# Mutating a nanobody against ecarpholin S

The target is ecarpholin S, a basic phospholipase A2 homolog from Echis carinatus.

Target sequence: SVVELGKMIIQETGKSPFPSYTSYGCFCGGGERGPPLDATDRCCLAHSCCYDTLPDCSPKTDRYKYKRENGEIICENSTSCKKRICECDKAVAVCLRKNLNTYNKKYTYYPNFWCKGDIEKC

Starting nanobody, numbered sequentially along the chain: EVQLLESGGGLVQPGGSLRLSCAASGFTYSYNFESWVRQAPGKGPEWVSGIEQGDGETYYADSVKGRFTISRDNSKNTLYLQMNSLRAEDTAVYYCARLEYLDLFGSKWYRGQGTLVTVSS

In silico complex, binder last:
Amino acid sequence: SVVELGKMIIQETGKSPFPSYTSYGCFCGGGERGPPLDATDRCCLAHSCCYDTLPDCSPKTDRYKYKRENGEIICENSTSCKKRICECDKAVAVCLRKNLNTYNKKYTYYPNFWCKGDIEKC
Amino acid sequence: EVQLLESGGGLVQPGGSLRLSCAASGFTYSYNFESWVRQAPGKGPEWVSGIEQGDGETYYADSVKGRFTISRDNSKNTLYLQMNSLRAEDTAVYYCARLEYLDLFGSKWYRGQGTLVTVSS
């Protein structure tokens, strides 16, 4: 759920998801039109695409469990949806961490109506 | 229906001042981030300033720091931009934009039609 995702992002990046990632670029915090502005924005596009592979799951509300071993997120879930949601969320948290060095504050509050590209395909 | 209505734009000489207003109506959710963005003719959009609902923390682009002041009157649901020491490069259409937070990873931007600021001798 958004609870676990928010915790992962804080733990990985040291940034609060609100406001650092809830309206970043064209794809962090929602959005259908590109182009993604930078690597951080591409992380969020990939996360949206990951959720799109789960049409019968409820990623925003379905709670799951995870743990950390040697800093690595381990998705420990018995149901297919919980495990797959956890893996999507892990992927974006790791991706955001990897790209912190290029995080750009000018994109933190990027209006989505300036995203005038085509609808991005996964 | 939701609306954002900008006013206060016009023609001003370099070094002059203007105050922009943005009246908001029709919004049912009060958690938001409000901002001013601008677009000069033939240029890409530029974020100018923002203010968070709640604690009222303010943010400015480097190009306007010390010259522009964002503020909000919650009783009137109106956002302001005080622009001082105006320069020719401040010439643009200024848009009021409002971000409504739906949840941690869902949000929606709204914007008005814009108000033109021309800084010219």
């Amino acid at each position: 759920s958004v609870v676990e995702l928010g915790k992962m992002i804080i733990q990985e990046t040291g940034k609060s998801p609100f406001p650092s990632y809830t309206s970043y670029g064209c794809f962090c915090g929602g959005g259908e039109r590109g182009p993604p502005l930078d690597a951080t924005d591409r992380c969020c596009l990939a996360h949206s695409c990951c959720y799109d592979t789960l049409p019968d799951c409820s990623p925003k509300t379905d709670r799951y469990k995870y743990k950390r071993e040697n800093g690595e997120i381990i998705c420990e879930n018995s149901t297919s949806c919980k495990k797959r949601i956890c893996e999507c969320d892990k992927a974006v948290a790791v991706c955001l961490r990897k790209n912190l060095n290029t995080y750009n504050k000018k994109y933190t509050y990027y209006p989505n109506f300036w995203c005038k590209g085509d609808i991005e395909k996964c | 229906e939701v609306q954002l209505l900008e006013s206060g734009g016009g023609l001003v000489q370099p070094g002059g001042s203007l105050r922009l207003s943005c009246a908001a109506s029709g919004f049912t959710y009060s958690y938001n981030f409000e901002s001013w963005v601008r677009q000069a003719p033939g240029k890409g959009p530029e974020w100018v300033s923002g203010i968070e609902q709640g604690d009222g923390e303010t943010y400015y682009a480097d190009s306007v720091k010390g010259r522009f002041t964002i503020s909000r009157d919650n009783s009137k649901n109106t956002l302001y931009l005080q622009m001082n020491s105006l320069r020719a490069e401040d010439t643009a259409v200024y848009y009021c934009a409002r971000l409504e937070y739906l949840d941690l990873f869902g949000s929606k931007w709204y914007r008005g039609q814009g108000t033109l600021v021309t800084v010219s001798s």

All structures and binding effects here come from a computer model, not from measurement.

## Candidate 1: F33→L/L99→H/L104→Q/W109→V

Consider F33→L/L99→H/L104→Q/W109→V, which leaves predicted binding as poor as before. The binder trades two aromatic rings for smaller aliphatic groups, and two CDR3 leucines for polar residues. The model places neither version reliably on the target, so there are no contacts to compare. The starting design remains the incumbent.

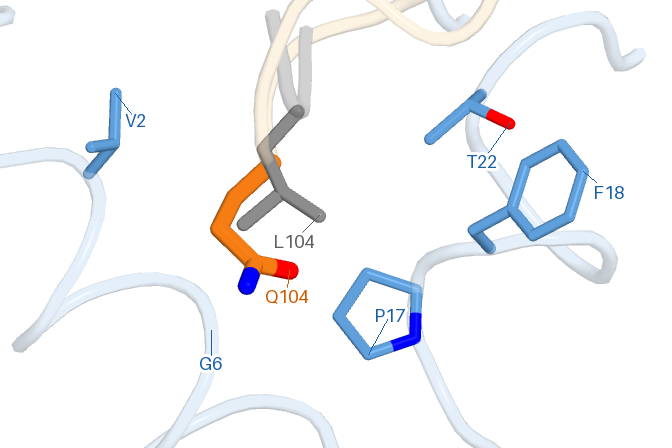
Binder L104→Q, with the old side chain in gray, the new one in orange, and target V2, G6, P17, F18 and T22 in blue. Here and below, any dashes link polar atoms that lie close in one sampled model; the text counts only contacts that most of the models share.

## Candidate 2: L104→V/F105→L/G106→S/K108→T

In the mutant L104→V/F105→L/G106→S/K108→T, predicted binding is enhanced. CDR3 now settles into a defined position. Binder V104 rests against target V2 and P17, and binder L105 against target L5 and P17. The new hydroxyl group of binder S106 can hydrogen-bond, and this residue bonds to target K60, while binder T108 finds no lasting partner.

Smaller aliphatic side chains may fit better beside the target's N-terminal helix, though no single mutation can take the credit. This candidate becomes the incumbent.

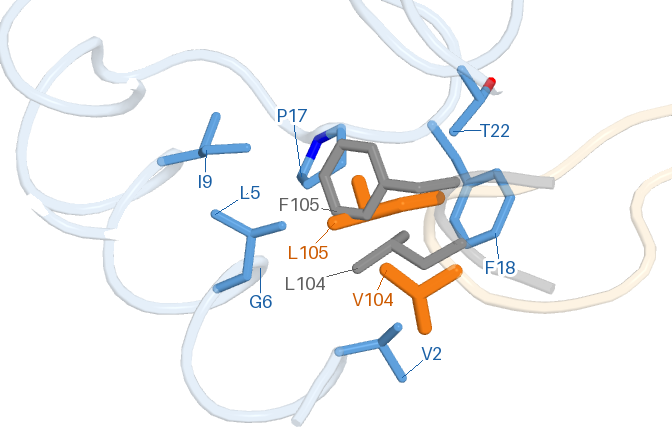
Binder F105→L and L104→V, with target V2, L5, I9 and P17.

## Candidate 3: Y101→S/D103→G/L105→F

The computed binding call for Y101→S/D103→G/L105→F is a loss. In the incumbent, binder Y101 lies against target F18 and T22 and hydrogen-bonds to the latter, while binder D103 only grazes target V2 and K60. The mutant has no dependable placement. Losing the tyrosine's packing surface could be responsible, as could returning a rigid ring to the spot beside target L5 and P17. The incumbent stays.

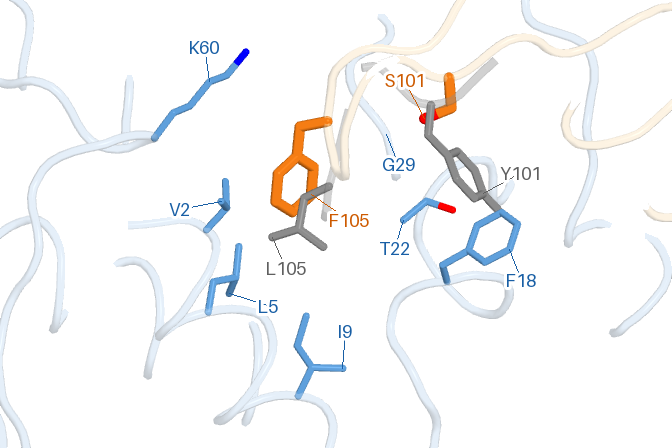
Binder L105→F and Y101→S, with target L5, F18, T22 and K60.

## Candidate 4: Y31→S/E52→R/Y101→I

Take Y31→S/E52→R/Y101→I, which is predicted to help binding greatly. Binder I101 keeps the packing against target F18 and T22 without the tyrosine's hydrogen bond. In CDR2, the hydrogen bond from E52 to target Y109 gives way to a glancing contact from R52. Position 31, in CDR1, has no regular partner before or after.

The gains appear elsewhere: binder D103 meets target V2, binder V104 reaches target L5, and binder L105 forms a backbone-to-backbone hydrogen bond with target G30. This suggests that the combination seats CDR3 better. All three mutations carry forward.

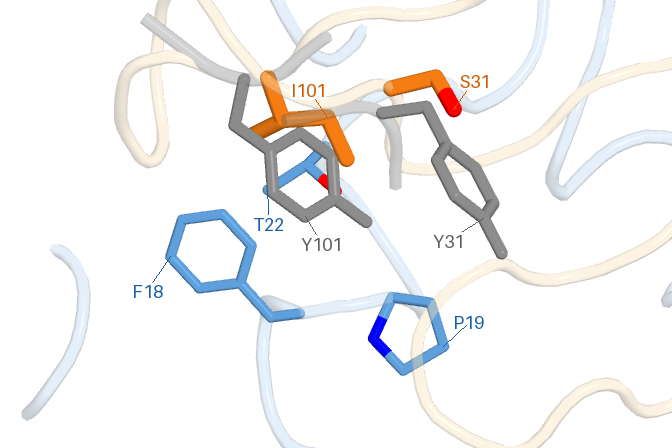
Binder Y101→I and Y31→S, with target F18, P19 and T22.

## Candidate 5: D103→G

Once D103→G is introduced, the nanobody is expected to bind more loosely. Binder D103 packs against target V2 and forms a salt bridge with target K60, whereas glycine merely brushes target T22.

Its neighbors shift too. Binder V104 gains target G6, and binder L105 exchanges target V2 and Y51 for I9 and Y21, losing its backbone bond to target G30. In this background, the new packing apparently fails to repay the lost interactions. The incumbent keeps D103.

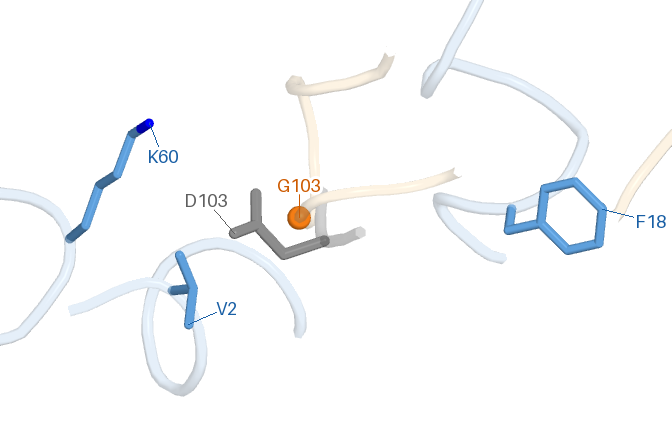
Binder D103→G, with target V2, F18 and K60.

## Candidate 6: S31→N/R52→S/L102→S/V104→L

Basically, S31→N/R52→S/L102→S/V104→L pushes predicted binding sharply downward. Binder N31 gains target F18, and binder V37 gains target F113. Binder L104 touches target L5 and P17 as valine did, and neither new serine engages the target.

However, binder D103 loses both target V2 and the salt bridge to K60, and binder L105 loses its backbone bond to target G30. The longer leucine or the change at 102 may disturb the loop. None of these mutations is kept.

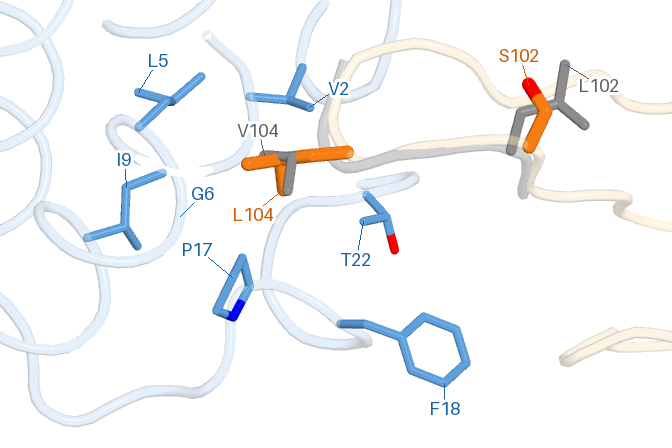
Binder V104→L and L102→S, with target V2, L5, P17 and F18.

## Candidate 7: A97→Y/L99→Q/S106→Y/Y110→I

Consider A97→Y/L99→Q/S106→Y/Y110→I, which greatly worsens modelled binding. In the incumbent, binder A97 sits against target F113, which binder Y110 only skims. Binder L99 contacts target S23 and Y109, and binder S106 hydrogen-bonds to target K60.

The model cannot place the mutant with confidence. Tyrosines may crowd the sites of the two small residues, and glutamine may be too polar to replace leucine. The incumbent is unchanged.

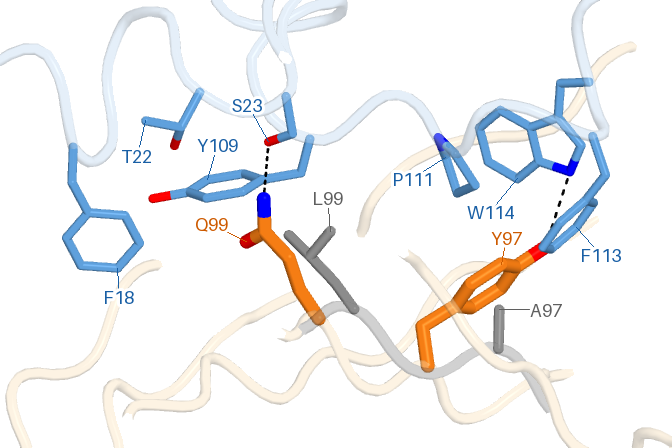
Binder A97→Y and L99→Q, with target S23, Y109, F113 and W114.

## Candidate 8: F33→M/D103→W/L105→Q/W109→T

In the mutant F33→M/D103→W/L105→Q/W109→T, predicted binding is severely diminished, and no reliable arrangement emerges. The incumbent's W109 spans target Y109 through F113 and hydrogen-bonds to the backbone of target Y110, a reach threonine is unlikely to match.

Glutamine at binder 105 puts an amide where leucine meets target V2, L5, Y51 and K60. The binder also gives up the D103 charge and the F33 ring that lies on target Y109. Any of these could contribute, and the incumbent stands.

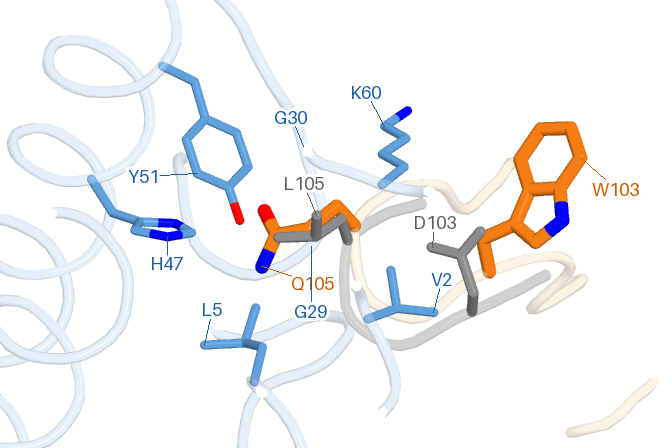
Binder L105→Q and D103→W, with target V2, L5, Y51 and K60.

## Candidate 9: S30→N/D55→N/E57→T/D103→G

For S30→N/D55→N/E57→T/D103→G, the predicted binding call is a gain. Binder positions 30, 55 and 57 make no persistent target contact in either version. Glycine at 103 again gives up target V2 and K60 for a faint touch on T22.

Binder F33 and R52 now lean on target F18, and binder W47 moves from target W114 to Y109. Binder A97 loses target F113, and binder L99 loses target Y109. Since D103→G alone is unfavorable, its companions appear to compensate, though the contacts do not show how. This candidate is the new incumbent.

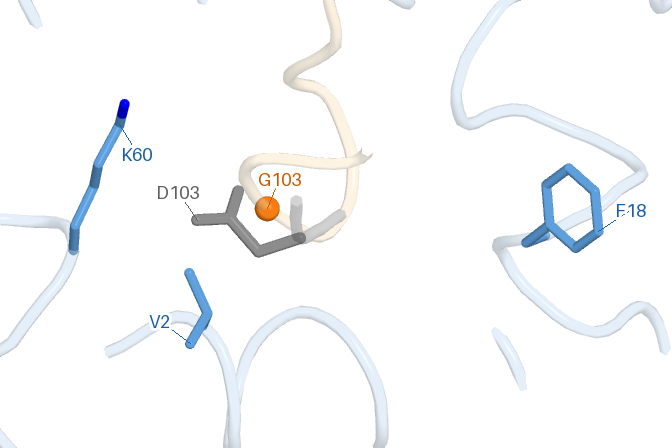
The D103→G site of the binder, alongside target V2, F18 and K60.

## Candidate 10: R52→E/V104→I/L105→F/S106→G

Let's look at R52→E/V104→I/L105→F/S106→G. It badly hurts predicted binding and leaves the placement uncertain. The incumbent's L105 now occupies a largely hydrophobic pocket formed by target L5, I9, Y21, C44, H47 and V92. Next to it, binder V104 contacts target V2, L5, G6 and P17.

Enlarging both residues may overfill the site. Glycine in place of the lightly engaged S106 may also loosen the loop, and glutamate may suit target F18 less well than arginine does. The incumbent is retained.

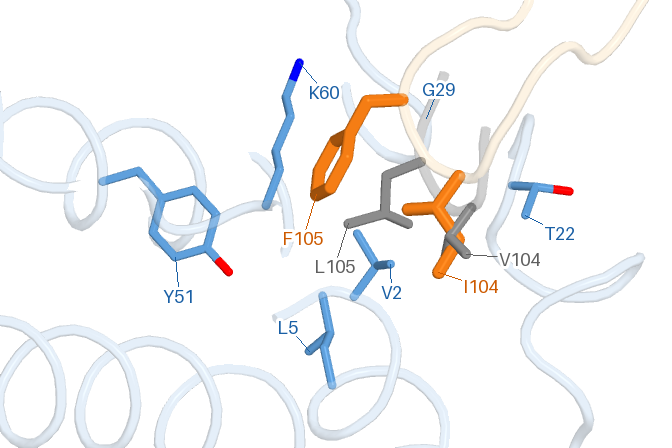
Binder L105→F and V104→I, with the old binder laid onto the new pose beside target V2, L5, Y51 and K60.

## Candidate 11: N32→Y

With N32→Y in place, the nanobody is predicted to bind more tightly. Neither asparagine nor tyrosine at this CDR1 position holds a contact with the target, but binder S106 regains its hydrogen bond to target K60. The benefit belongs to this one mutation and is presumably indirect, perhaps through support of the loop conformations. Y32 joins the incumbent.

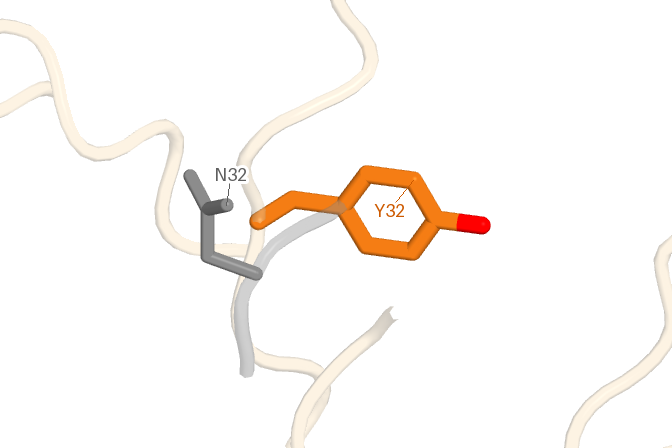
Binder N32→Y, with no target residue near enough to be drawn.

## Candidate 12: E34→M/R52→S/I101→V/L105→F

Overall, E34→M/R52→S/I101→V/L105→F pushes computed binding downward. Binder F105 does enter the pocket, touching target C28 instead of Y21 and making a backbone bond to target G30. Binder V101 keeps target F18 and adds T22, while binder position 34 remains without a steady partner.

Binder V37, W47 and S107 also gain packing, but target F18 loses binder F33 and R52, target S23 loses binder L99, and target G6 loses binder V104. These losses may outweigh the additions. The incumbent holds.

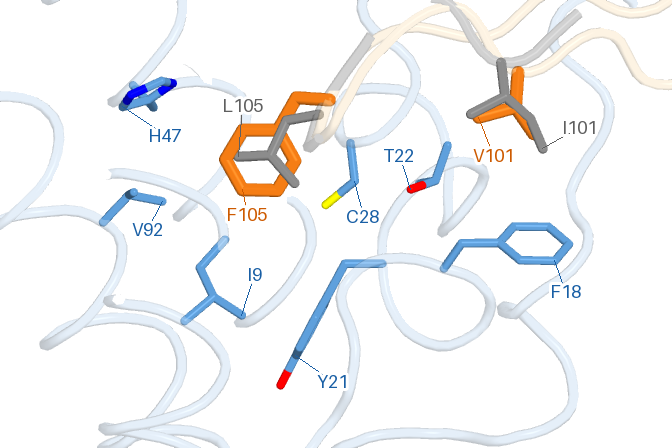
Binder L105→F and I101→V, with target I9, F18, Y21, C28 and H47.

## Candidate 13: Y59→L/L105→I/S107→H/W109→N

Consider Y59→L/L105→I/S107→H/W109→N, which makes predicted binding much worse and yields no trustworthy pose. The incumbent's Y59 is marginal, just reaching target F18 and Y109, but its S107 hydrogen-bonds to the backbones of target T22 and G29.

Histidine may be too large there, beta-branched isoleucine may fit the leucine's pocket poorly, and asparagine lacks the broad face of binder W109. These effects cannot be separated, and the mutations are dropped.

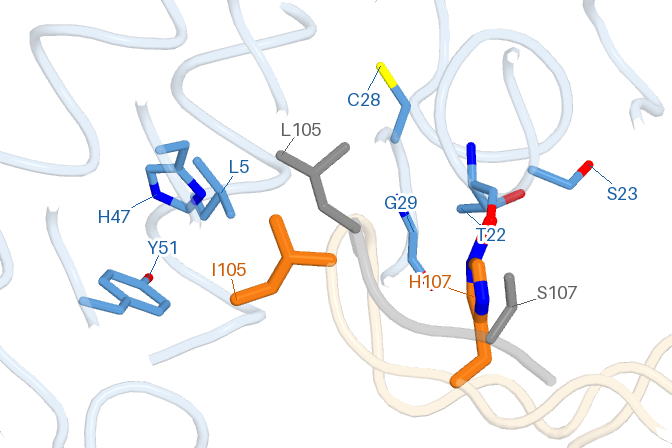
Binder L105→I and S107→H, with target L5, T22, G29 and H47.

## Candidate 14: V104→L/L105→F/T108→R

In the mutant V104→L/L105→F/T108→R, modelled binding is greatly diminished. Binder L104 loses target L5 and G6. Binder F105 lies against target V2, L5, G6, I9 and P17, no longer reaching target Y21, C44, H47 or V92. Binder R108, like the threonine before it, has no stable partner.

Binder Y32 and L99 pick up target F18 and Y109 respectively, but binder F33 and R52 lose the former and binder W47 the latter. The bulkier loop tip seems to sit less deeply. The incumbent remains.

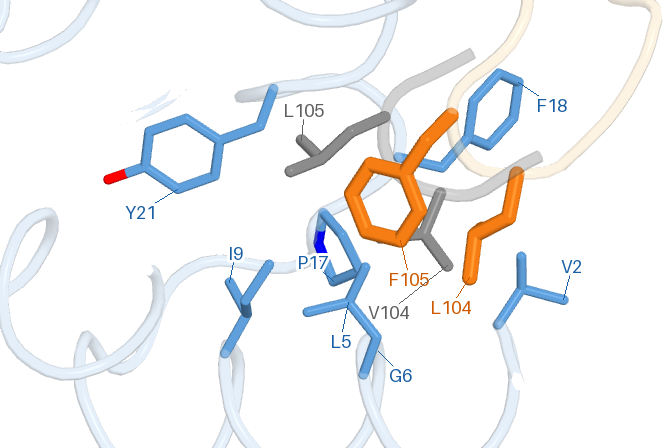
Binder L105→F and V104→L, with target V2, L5, G6, I9, P17 and Y21.

## The final design and what the target favors

The best design is candidate 11, which builds on candidates 2, 4 and 9. Its modelled interface is confident, and its predicted binding is far better than that of the start.

Final sequence: EVQLLESGGGLVQPGGSLRLSCAASGFTYNSYFESWVRQAPGKGPEWVSGIRQGNGTTYYADSVKGRFTISRDNSKNTLYLQMNSLRAEDTAVYYCARLEILGVLSSTWYRGQGTLVTVSS

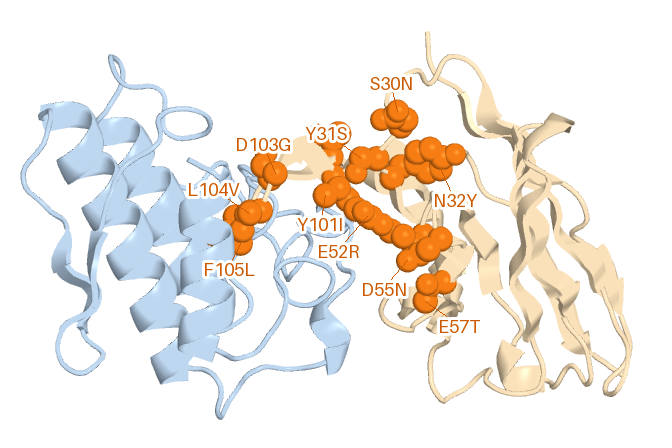
The whole final complex, with the target in pale blue, the binder in pale orange, and side chains that differ from the start as orange spheres.

The predictions favor a compact aliphatic CDR3 tip, with binder V104 against the target's N-terminal helix and binder L105 in the adjoining pocket. Small polar residues follow: binder S106 bonds to target K60, and binder S107 to the target backbone. Binder W109 lays a large aromatic face along target Y109 through F113.

Around this core, binder F33, R52 and I101 offer packing surfaces to target F18, and binder L99 meets target S23. Framework residues V37, P45, W47 and R111 cover the target's C-terminal aromatics. The salt bridge from binder D103 appears useful in one background and dispensable in another.

The predictions disfavor combinations that enlarge binder V104, replace L105 with phenylalanine, isoleucine or glutamine, remove R52, put rings at 97, 106 or 107, or shrink W109. None of these changes is tested alone, so each is a caution rather than a rule.